# Reading an antibody interface on an Acetobacter DUF3126 protein

A glutamate sits between a glycine and a valine on one strand of the target, a DUF3126 domain-containing protein from Acetobacter. The binder, an antibody Fv, meets this residue and the loops and helices around it. All structures and outcomes here are computer predictions, untested by experiment.

Target sequence: MSGSTPSPSEIARLQVSLRRLLGSPNLTVNKPPRAGMSVELAVNGEVIGTIHRDDDEGEVSYAINMVLLEEDLPPEK

Starting design: VH: QVQLVQSGAEVKKPGASVKLSCKASGYTSTRQNINWVRQAPGQGLEWIGRIVVWLGSTSYAQKFQGRATLTADESTSTAYMELSSLRSEDTAVYFCARPKLSFRDGFRIYWGQGTLVTVSS VL: DIQMTQSPSSLSASVGDRVTITCRASQSVDTNLNWYQQKPGKAPKLLIYAASTLQSGVPSRFSGSGSGTDFTLTISSLQPEDFATYYCQQVDGEPWTFGQGTKVEIK

Here is the predicted structure of the unmutated complex.
């Protein structure tokens, strides 16, 4: 287990970077609603995932966990 | 199709609490985002808070922090909003709303029909 | 909190008129802005999200524009069924605040 809560500056920078990387200007990165909770990833006000800061192995990275459901996918042919 | 069906109208005295329900009909995933919005008579819309059920995550407007409590029961696909220490200013229609992006429909917001809460002495 | 200010508070217009409603945010919300229509006794209905994206099934006479702090909802040719109150809402930062509303009345 590693990582710590991203700072407000990190949250803002994650939002800028993820909007560019994923081509989604309506993506938001929300600070945790309270201590001990994860940073949240949302689009158009729908929370779709979490962001976890990982600083193992001598560098900082950010893991994003998103959930898609089968009902969210195009129908099968 | 997801439909949100809210509990019936409530009449309460000042100082009481009320607990409103919002039940999703149809198949509903664990990835629910339920928002609560109220509208006093003749007034505009006011965001109260939201619950992200699969994270156990709640967020509230500052005005409601400490008075509003959002919960959900995944087994019944029902979200709840409890508001304590009611005052006459809490008289309003209370809506639940679910923002959702899907392949078939694109982005939509599903709204409940609203529940009137009247607080009078 | 990000405050949303709509203008005008109310307006009267005739069928066929072009109607413009504005919404100003107290800080940039990029394009994280929704527009809603609400008729008396009903829940709000989403018209536009992401500032300019028309929700499926909404008539094309509705359009939205703007980014940052200044946003506009336009009804290109007002119809009798457009008699309603309209709200903007930002979804860039919680709490996801609404404008105070604009009542559109048909002369």
């Amino acid at each position: 287990m590693s990582g710590s809560t991203p700072s407000p500056s990190e949250i803002a920078r994650l939002q800028v970077s993820l909007r560019r990387l994923l081509g989604s200007p309506n993506l938001t990165v929300n600070k945790p609603p309270r201590a001990g909770m994860s940073v949240e990833l949302a689009v158009n006000g729908e929370v779709i995932g979490t962001i976890h800061r990982d600083d193992d192995e001598g560098e900082v990275s950010y893991a994003i966990n998103m959930v898609l459901l089968e009902e969210d996918l195009p129908p099968e042919k | 199709q997801v439909q949100l069906v809210q509990s019936g109208a409530e009449v309460k005295k000042p100082g009481a609490s009320v607990k409103l329900s919002c039940k999703a009909s149809g198949y509903t995933s664990t990835r629910q985002n339920i928002n609560w919005v109220r509208q006093a008579p003749g007034q505009g819309l006011e965001w109260i808070g939201r619950i992200v059920v699969w994270l156990g995550s709640t967020s509230y407007a500052q005005k409601f922090q400490g008075r509003a409590t959002l919960t959900a029961d995944e087994s019944t696909s029902t979200a709840y909003m409890e508001l304590s220490s009611l005052r006459s200013e809490d008289t309003a229609v209370y809506f639940c709303a679910r923002p959702k992006l899907s392949f078939r429909d694109g982005f939509r917001i599903y709204w409940g029909q609203g529940t009137l809460v009247t607080v009078s002495s | 909190d990000i405050q949303m200010t709509q203008s005008p508070s109310s307006l009267s217009a005739s069928v066929g008129d072009r109607v413009t409603i504005t919404c100003r945010a107290s800080q940039s919300v990029d394009t994280n802005l929704n527009w809603y229509q609400q008729k008396p006794g009903k829940a709000p209905k989403l018209l536009i999200y992401a500032a300019s994206t028309l929700q499926s099934g909404v008539p094309s006479r509705f359009s939205g524009s703007g980014s940052g702090t200044d946003f506009t909802l336009t009804i290109s040719s007002l119809q009798p069924e457009d008699f309603a109150t309209y709200y903007c809402q930002q979804v860039d930062g919680e709490p996801w605040t609404f404008g105070q509303g604009t009542k559109v009345e048909i002369k």

Numbering runs sequentially along each chain. Binder residues are marked heavy or light, and all others belong to the target.

## Heavy R50N/K100G

Heavy R50 in CDR-H2 forms a salt bridge with E40, and heavy K100 in CDR-H3 bridges E46 and D72. What happens when both become neutral?

The variant is predicted to bind worse, so the starting design stays. No reliable pose emerges. The lost charge pairing is a likely cause, though the replacements cannot be judged separately.

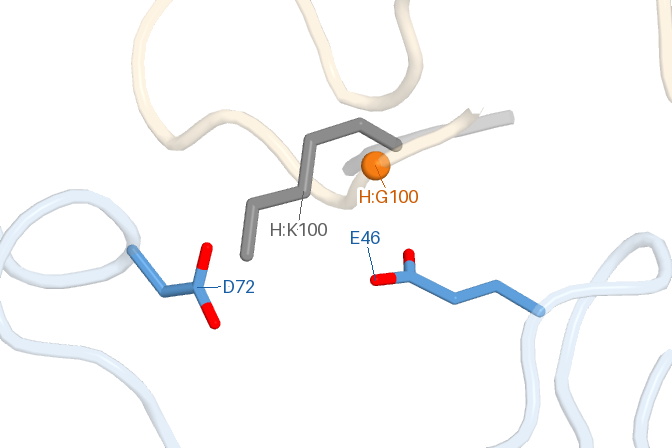
Heavy K100G beside target E46 and D72, with the old side chain gray, the new one orange and target residues blue. The close-ups each come from a single predicted structure, whose polar contacts are dashed; the text counts only contacts that most of the models share.

## Heavy S57Y

Heavy S57 in CDR-H2 hydrogen bonds to E40. Would a large aromatic side chain do more?

Predicted affinity holds steady, and serine stays. Tyrosine lies against P33, M37, S38 and E40 and bonds to the S38 backbone, perhaps just offsetting the lost bond to E40.

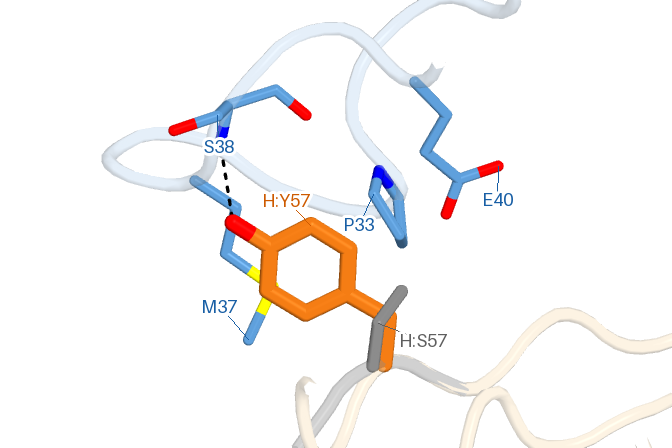
Heavy S57Y with target P33, M37, S38 and E40.

## Light N32W

Light N32 in CDR-L1 rests against N26 and hydrogen bonds to it. Can tryptophan take its place?

Predicted affinity falls sharply, and the replacement is dropped. The complex has no dependable pose. The bulky ring probably cannot fit where the small amide does.

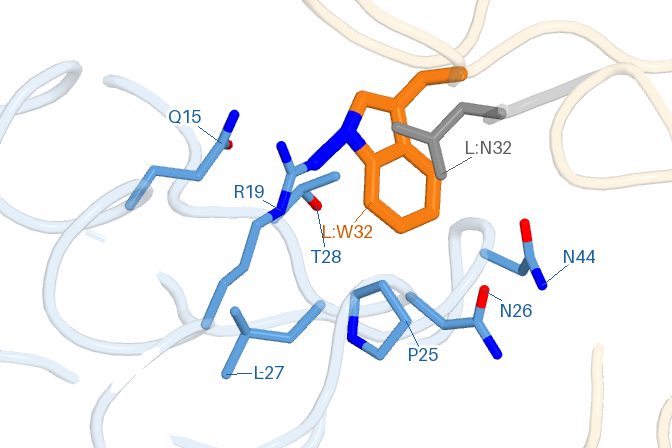
Light N32W with target R19, N26, N44 and nearby residues.

## Heavy K100R

Heavy K100 pairs with E46 and D72. Does it matter which basic residue does this job?

The variant is predicted to bind about as well, so lysine remains. Arginine bridges E71 and D72, apparently trading one acidic partner for an equivalent one.

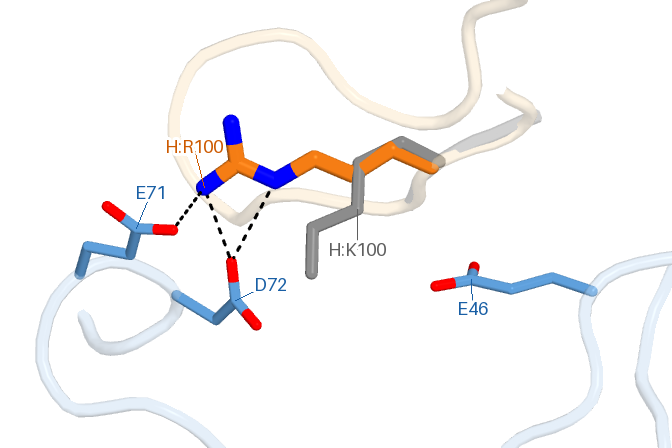
Heavy K100R with target E46, E71 and D72.

## Heavy L101I and light A50R

Heavy L101 in CDR-H3 bonds to E46 through its backbone, while light A50 in CDR-L2 only grazes N26 and N44. What comes of reshaping one and lengthening the other?

This is expected to be a stronger binder and becomes the best design so far. Isoleucine keeps the backbone bond and touches V43, and arginine lies along N26 and N44. Heavy R98 gains a salt bridge to E71, while heavy K100 loses its bridge to E46. The added packing may help, but neither replacement can claim the gain alone.

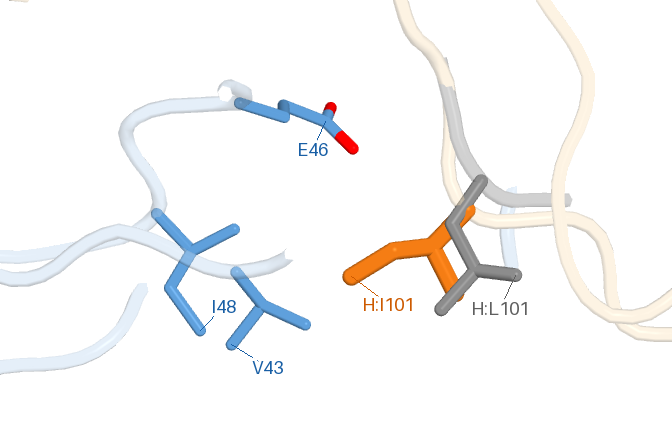
Heavy L101I with target V43, E46 and I48.

## Heavy R104V and light D92N

Heavy R104 in CDR-H3 has no lasting contact with the target, and light D92 in CDR-L3 forms a salt bridge with R19. What if both lose their charge?

Predicted affinity rises, and both replacements are carried forward. Valine also makes no stable contact, and asparagine merely brushes R19, T28 and N30. These contacts do not explain the gain.

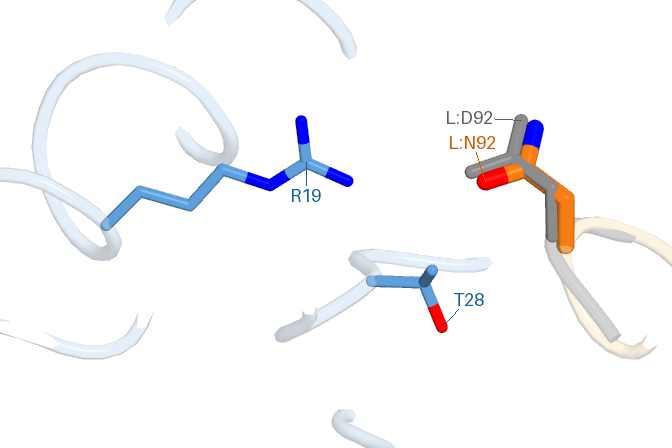
Light D92N with target R19 and T28.

## Heavy F107L

Heavy F107 in CDR-H3 presses against N44. Is leucine enough here?

The variant is predicted to bind worse than the best design so far and is set aside. Leucine still reaches N44, as heavy I101 now does too. A flat ring may cover the amide better or support its own loop.

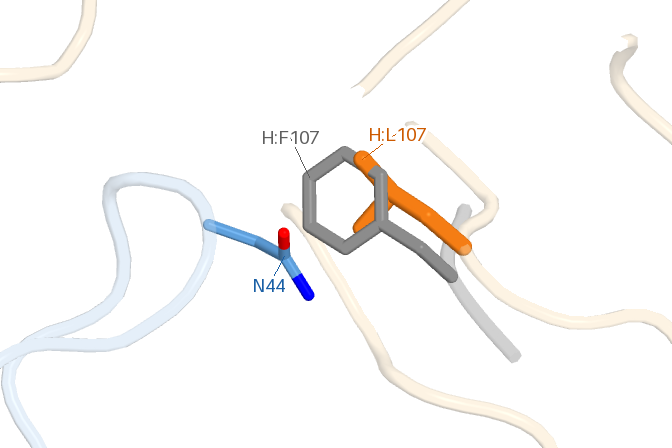
Heavy F107L with target N44.

## Heavy K100R after the CDR-H3 replacements

Heavy K100 now leans on E71 and bridges D72. Does arginine fare differently in this setting?

Predicted affinity is essentially unchanged, and lysine stays. Arginine keeps the D72 bridge and bonds to the E71 backbone, suggesting that either positive side chain serves.

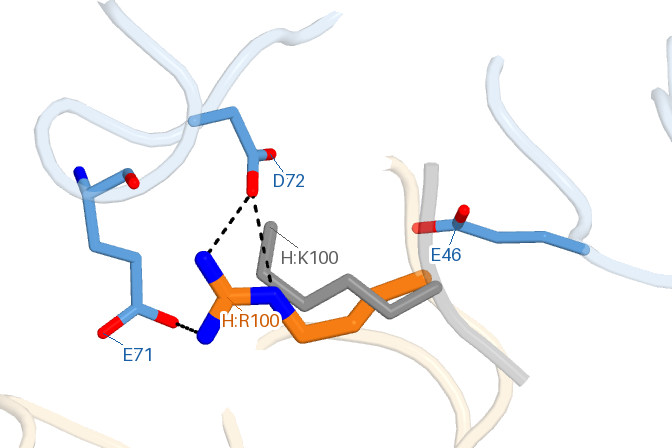
Heavy K100R with target E46, E71 and D72.

## Heavy S29Y/R50H

Heavy S29 in CDR-H1 bonds to E71 through its backbone, and heavy R50 pairs with E40. Can rings stand in for them?

The result is expected to be a much weaker binder and is discarded. Tyrosine makes no consistent contact, and histidine only skims V47. Shorter than arginine and mostly neutral, histidine loses the E40 bridge, though either replacement could contribute to the fall.

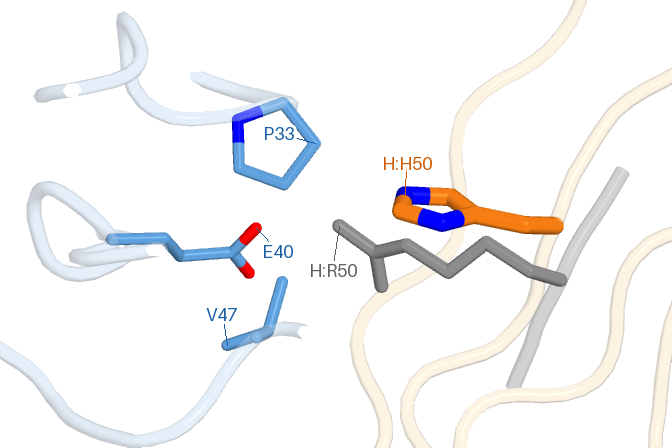
Heavy R50H with target P33, E40 and V47.

## Heavy S59L and light R50A

Heavy S59 in CDR-H2 hardly reaches P33, while light R50 covers N26 and N44. What follows from enlarging the first and restoring alanine at the second?

Predicted binding stays level, and neither is adopted. Leucine meets P33, alanine largely lets go of both asparagines, and light Y49 picks up N44. Either the effects cancel or both positions matter little.

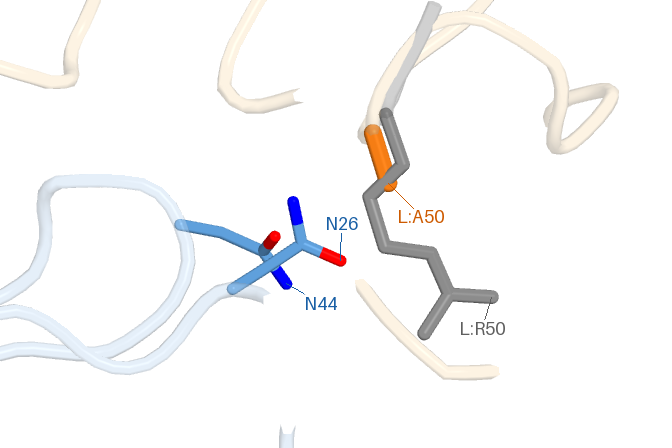
Light R50A with target N26 and N44.

## Heavy R50E and light V91Y

Heavy R50 bridges E40, and light V91 in CDR-L3 sits against N44 and G45. How does a charge reversal combine with a larger side chain?

The variant is predicted to bind far worse and is not kept. Tyrosine hydrogen bonds to N44, but the new glutamate lies close to E40, and heavy R98 loses its bridge to E71. Repulsion between the acids is a likely cause, although tyrosine may share the blame.

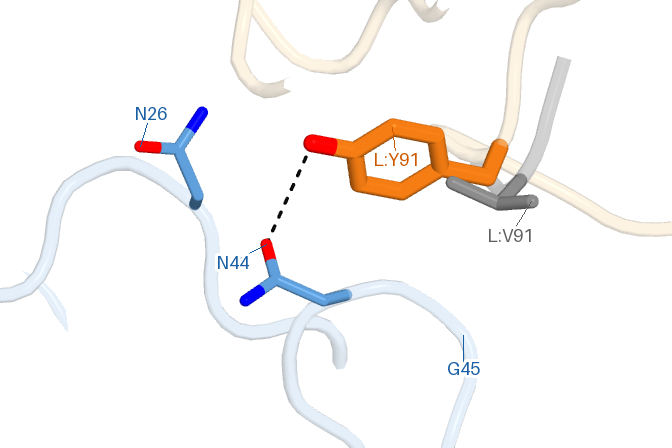
Light V91Y with target N26, N44 and G45.

## Heavy F103K and light T31Q

Heavy F103 in CDR-H3 lightly touches D72, L73 and P74. Light T31 in CDR-L1 bonds to N26 through both backbone and side chain. Would longer polar residues suit these spots?

Predicted affinity falls, so both are dropped. Lysine forms no bridge to D72, glutamine scarcely meets N26, and light N32 also loses its bond to N26. Disruption of that network plausibly contributes.

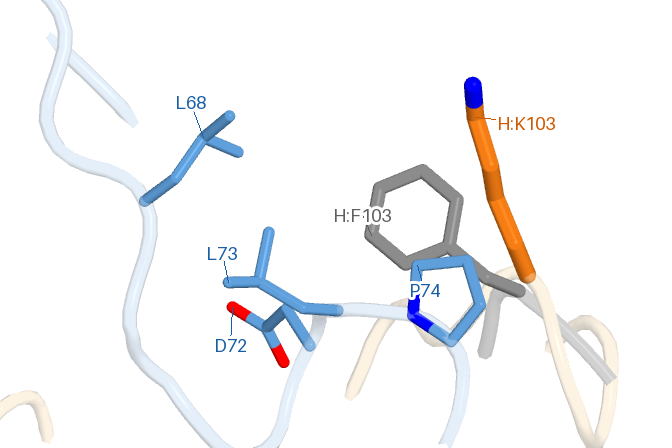
Heavy F103K with target L68, D72, L73 and P74.

## Heavy F107L and light V91L

Heavy F107 and light V91 both contact N44, and the valine also covers G45. What if both become leucine?

This is expected to be a weaker binder, leaving the best design so far in place. Heavy L107 still contacts N44, while light L91 only brushes T28, N44 and G45. Heavy F107L lowers predicted affinity by itself, so the part played by light V91L is unclear.

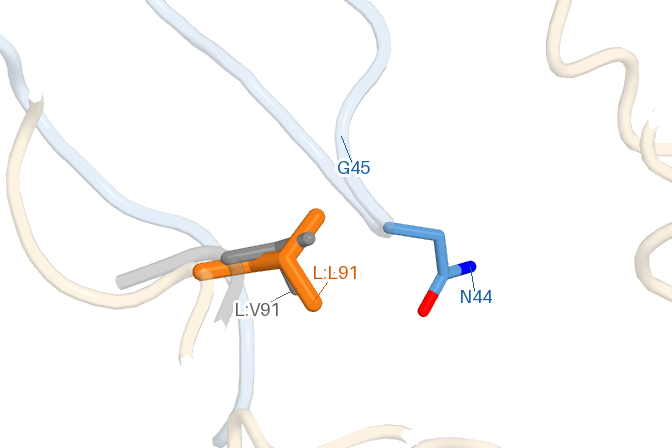
Light V91L with target N44 and G45.

## Heavy W54T

Heavy W54 in CDR-H2 lies across I48, G49 and V67. What happens when this large ring gives way to threonine?

The variant is predicted to bind better and becomes the best design so far. Threonine nestles against V67 and L69. Heavy S29 gains a hydrogen bond to E71, heavy Q32 bonds to the V67 backbone, and heavy R50 reaches V47, though heavy L55 leaves E40 and T50. Less bulk probably lets the neighboring loops settle more closely.

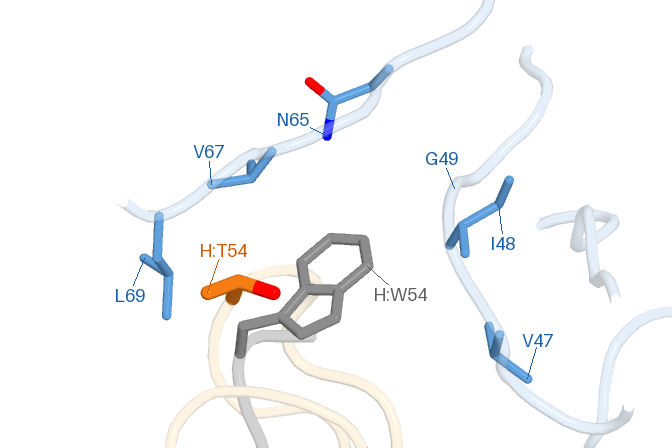
Heavy W54T with target V47, I48, G49, V67 and L69.

## Heavy P99Y/F103W

In CDR-H3, heavy P99 rests on E46, and heavy F103 now lies against D72, L73 and P74. Does more aromatic surface help?

Predicted affinity falls, and the pair is rejected. Tyrosine adds contact with G45, and tryptophan bonds to the D72 backbone. However, heavy R98 loses a bridge to E46 and heavy K100 loses one to E71. The added bulk or the missing proline may distort the loop.

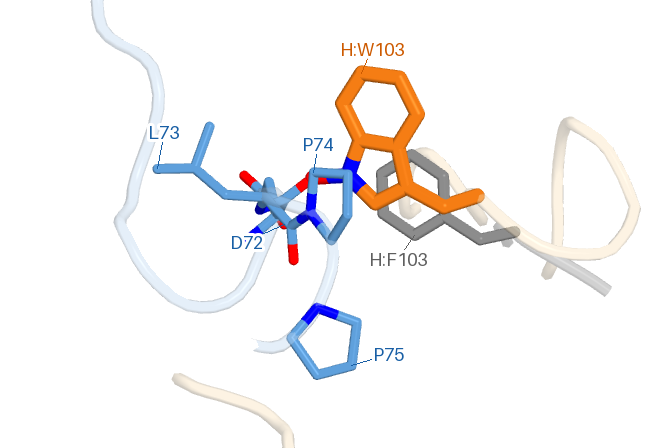
Heavy F103W with target D72, L73, P74 and P75.

## Light E94M

Light E94 in CDR-L3 sits near the similarly charged E40. What does a neutral methionine do here?

The variant is predicted to bind worse, so glutamate stays. Methionine only grazes N30 and V47, and heavy T58 loses its backbone bond to R34. The glutamate may help position neighboring residues enough to outweigh any repulsion.

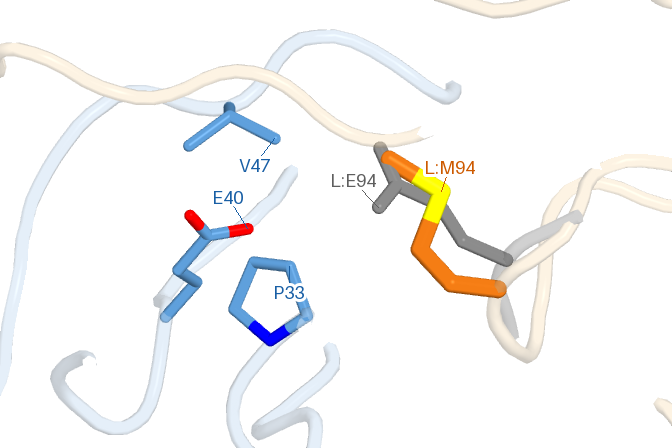
Light E94M with target P33, E40 and V47.

## What the target asks of a binder

The best design overall carries heavy W54T/L101I/R104V and light A50R/D92N. It is predicted to bind far better than the starting design, with a confidently modelled interface.

Final design: VH: QVQLVQSGAEVKKPGASVKLSCKASGYTSTRQNINWVRQAPGQGLEWIGRIVVTLGSTSYAQKFQGRATLTADESTSTAYMELSSLRSEDTAVYFCARPKISFVDGFRIYWGQGTLVTVSS VL: DIQMTQSPSSLSASVGDRVTITCRASQSVDTNLNWYQQKPGKAPKLLIYRASTLQSGVPSRFSGSGSGTDFTLTISSLQPEDFATYYCQQVNGEPWTFGQGTKVEIK

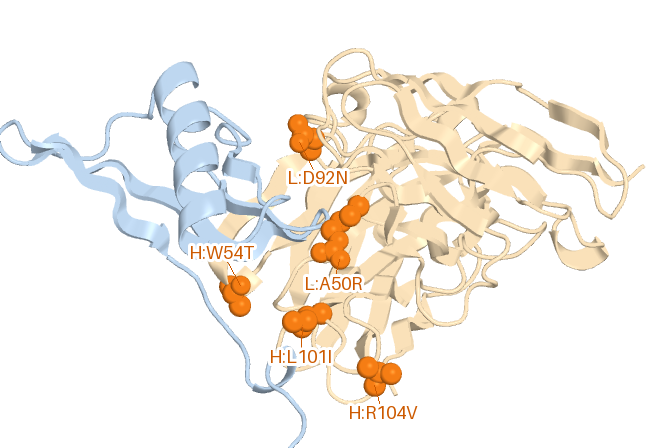
The final complex, with the target pale blue, the binder pale orange and side chains that differ from the start as orange spheres.

The predictions favor positive side chains facing the target's acids: heavy R50 at E40, and heavy R98 and K100 at E46, E71 and D72. Arginine serves equally well at heavy 100. Every variant replacing heavy R50 is predicted to bind worse, though each also carries a second replacement.

Elsewhere, they favor a small threonine at heavy 54 against V67 and L69, phenylalanine at heavy 107 over N44, and compact hydrogen-bonding residues at light 31 and 32 beside N26. They argue against tryptophan at light 32 and, less directly, against enlarging heavy P99 and F103 together. Even light E94, an acid facing an acid, is predicted to serve better than methionine.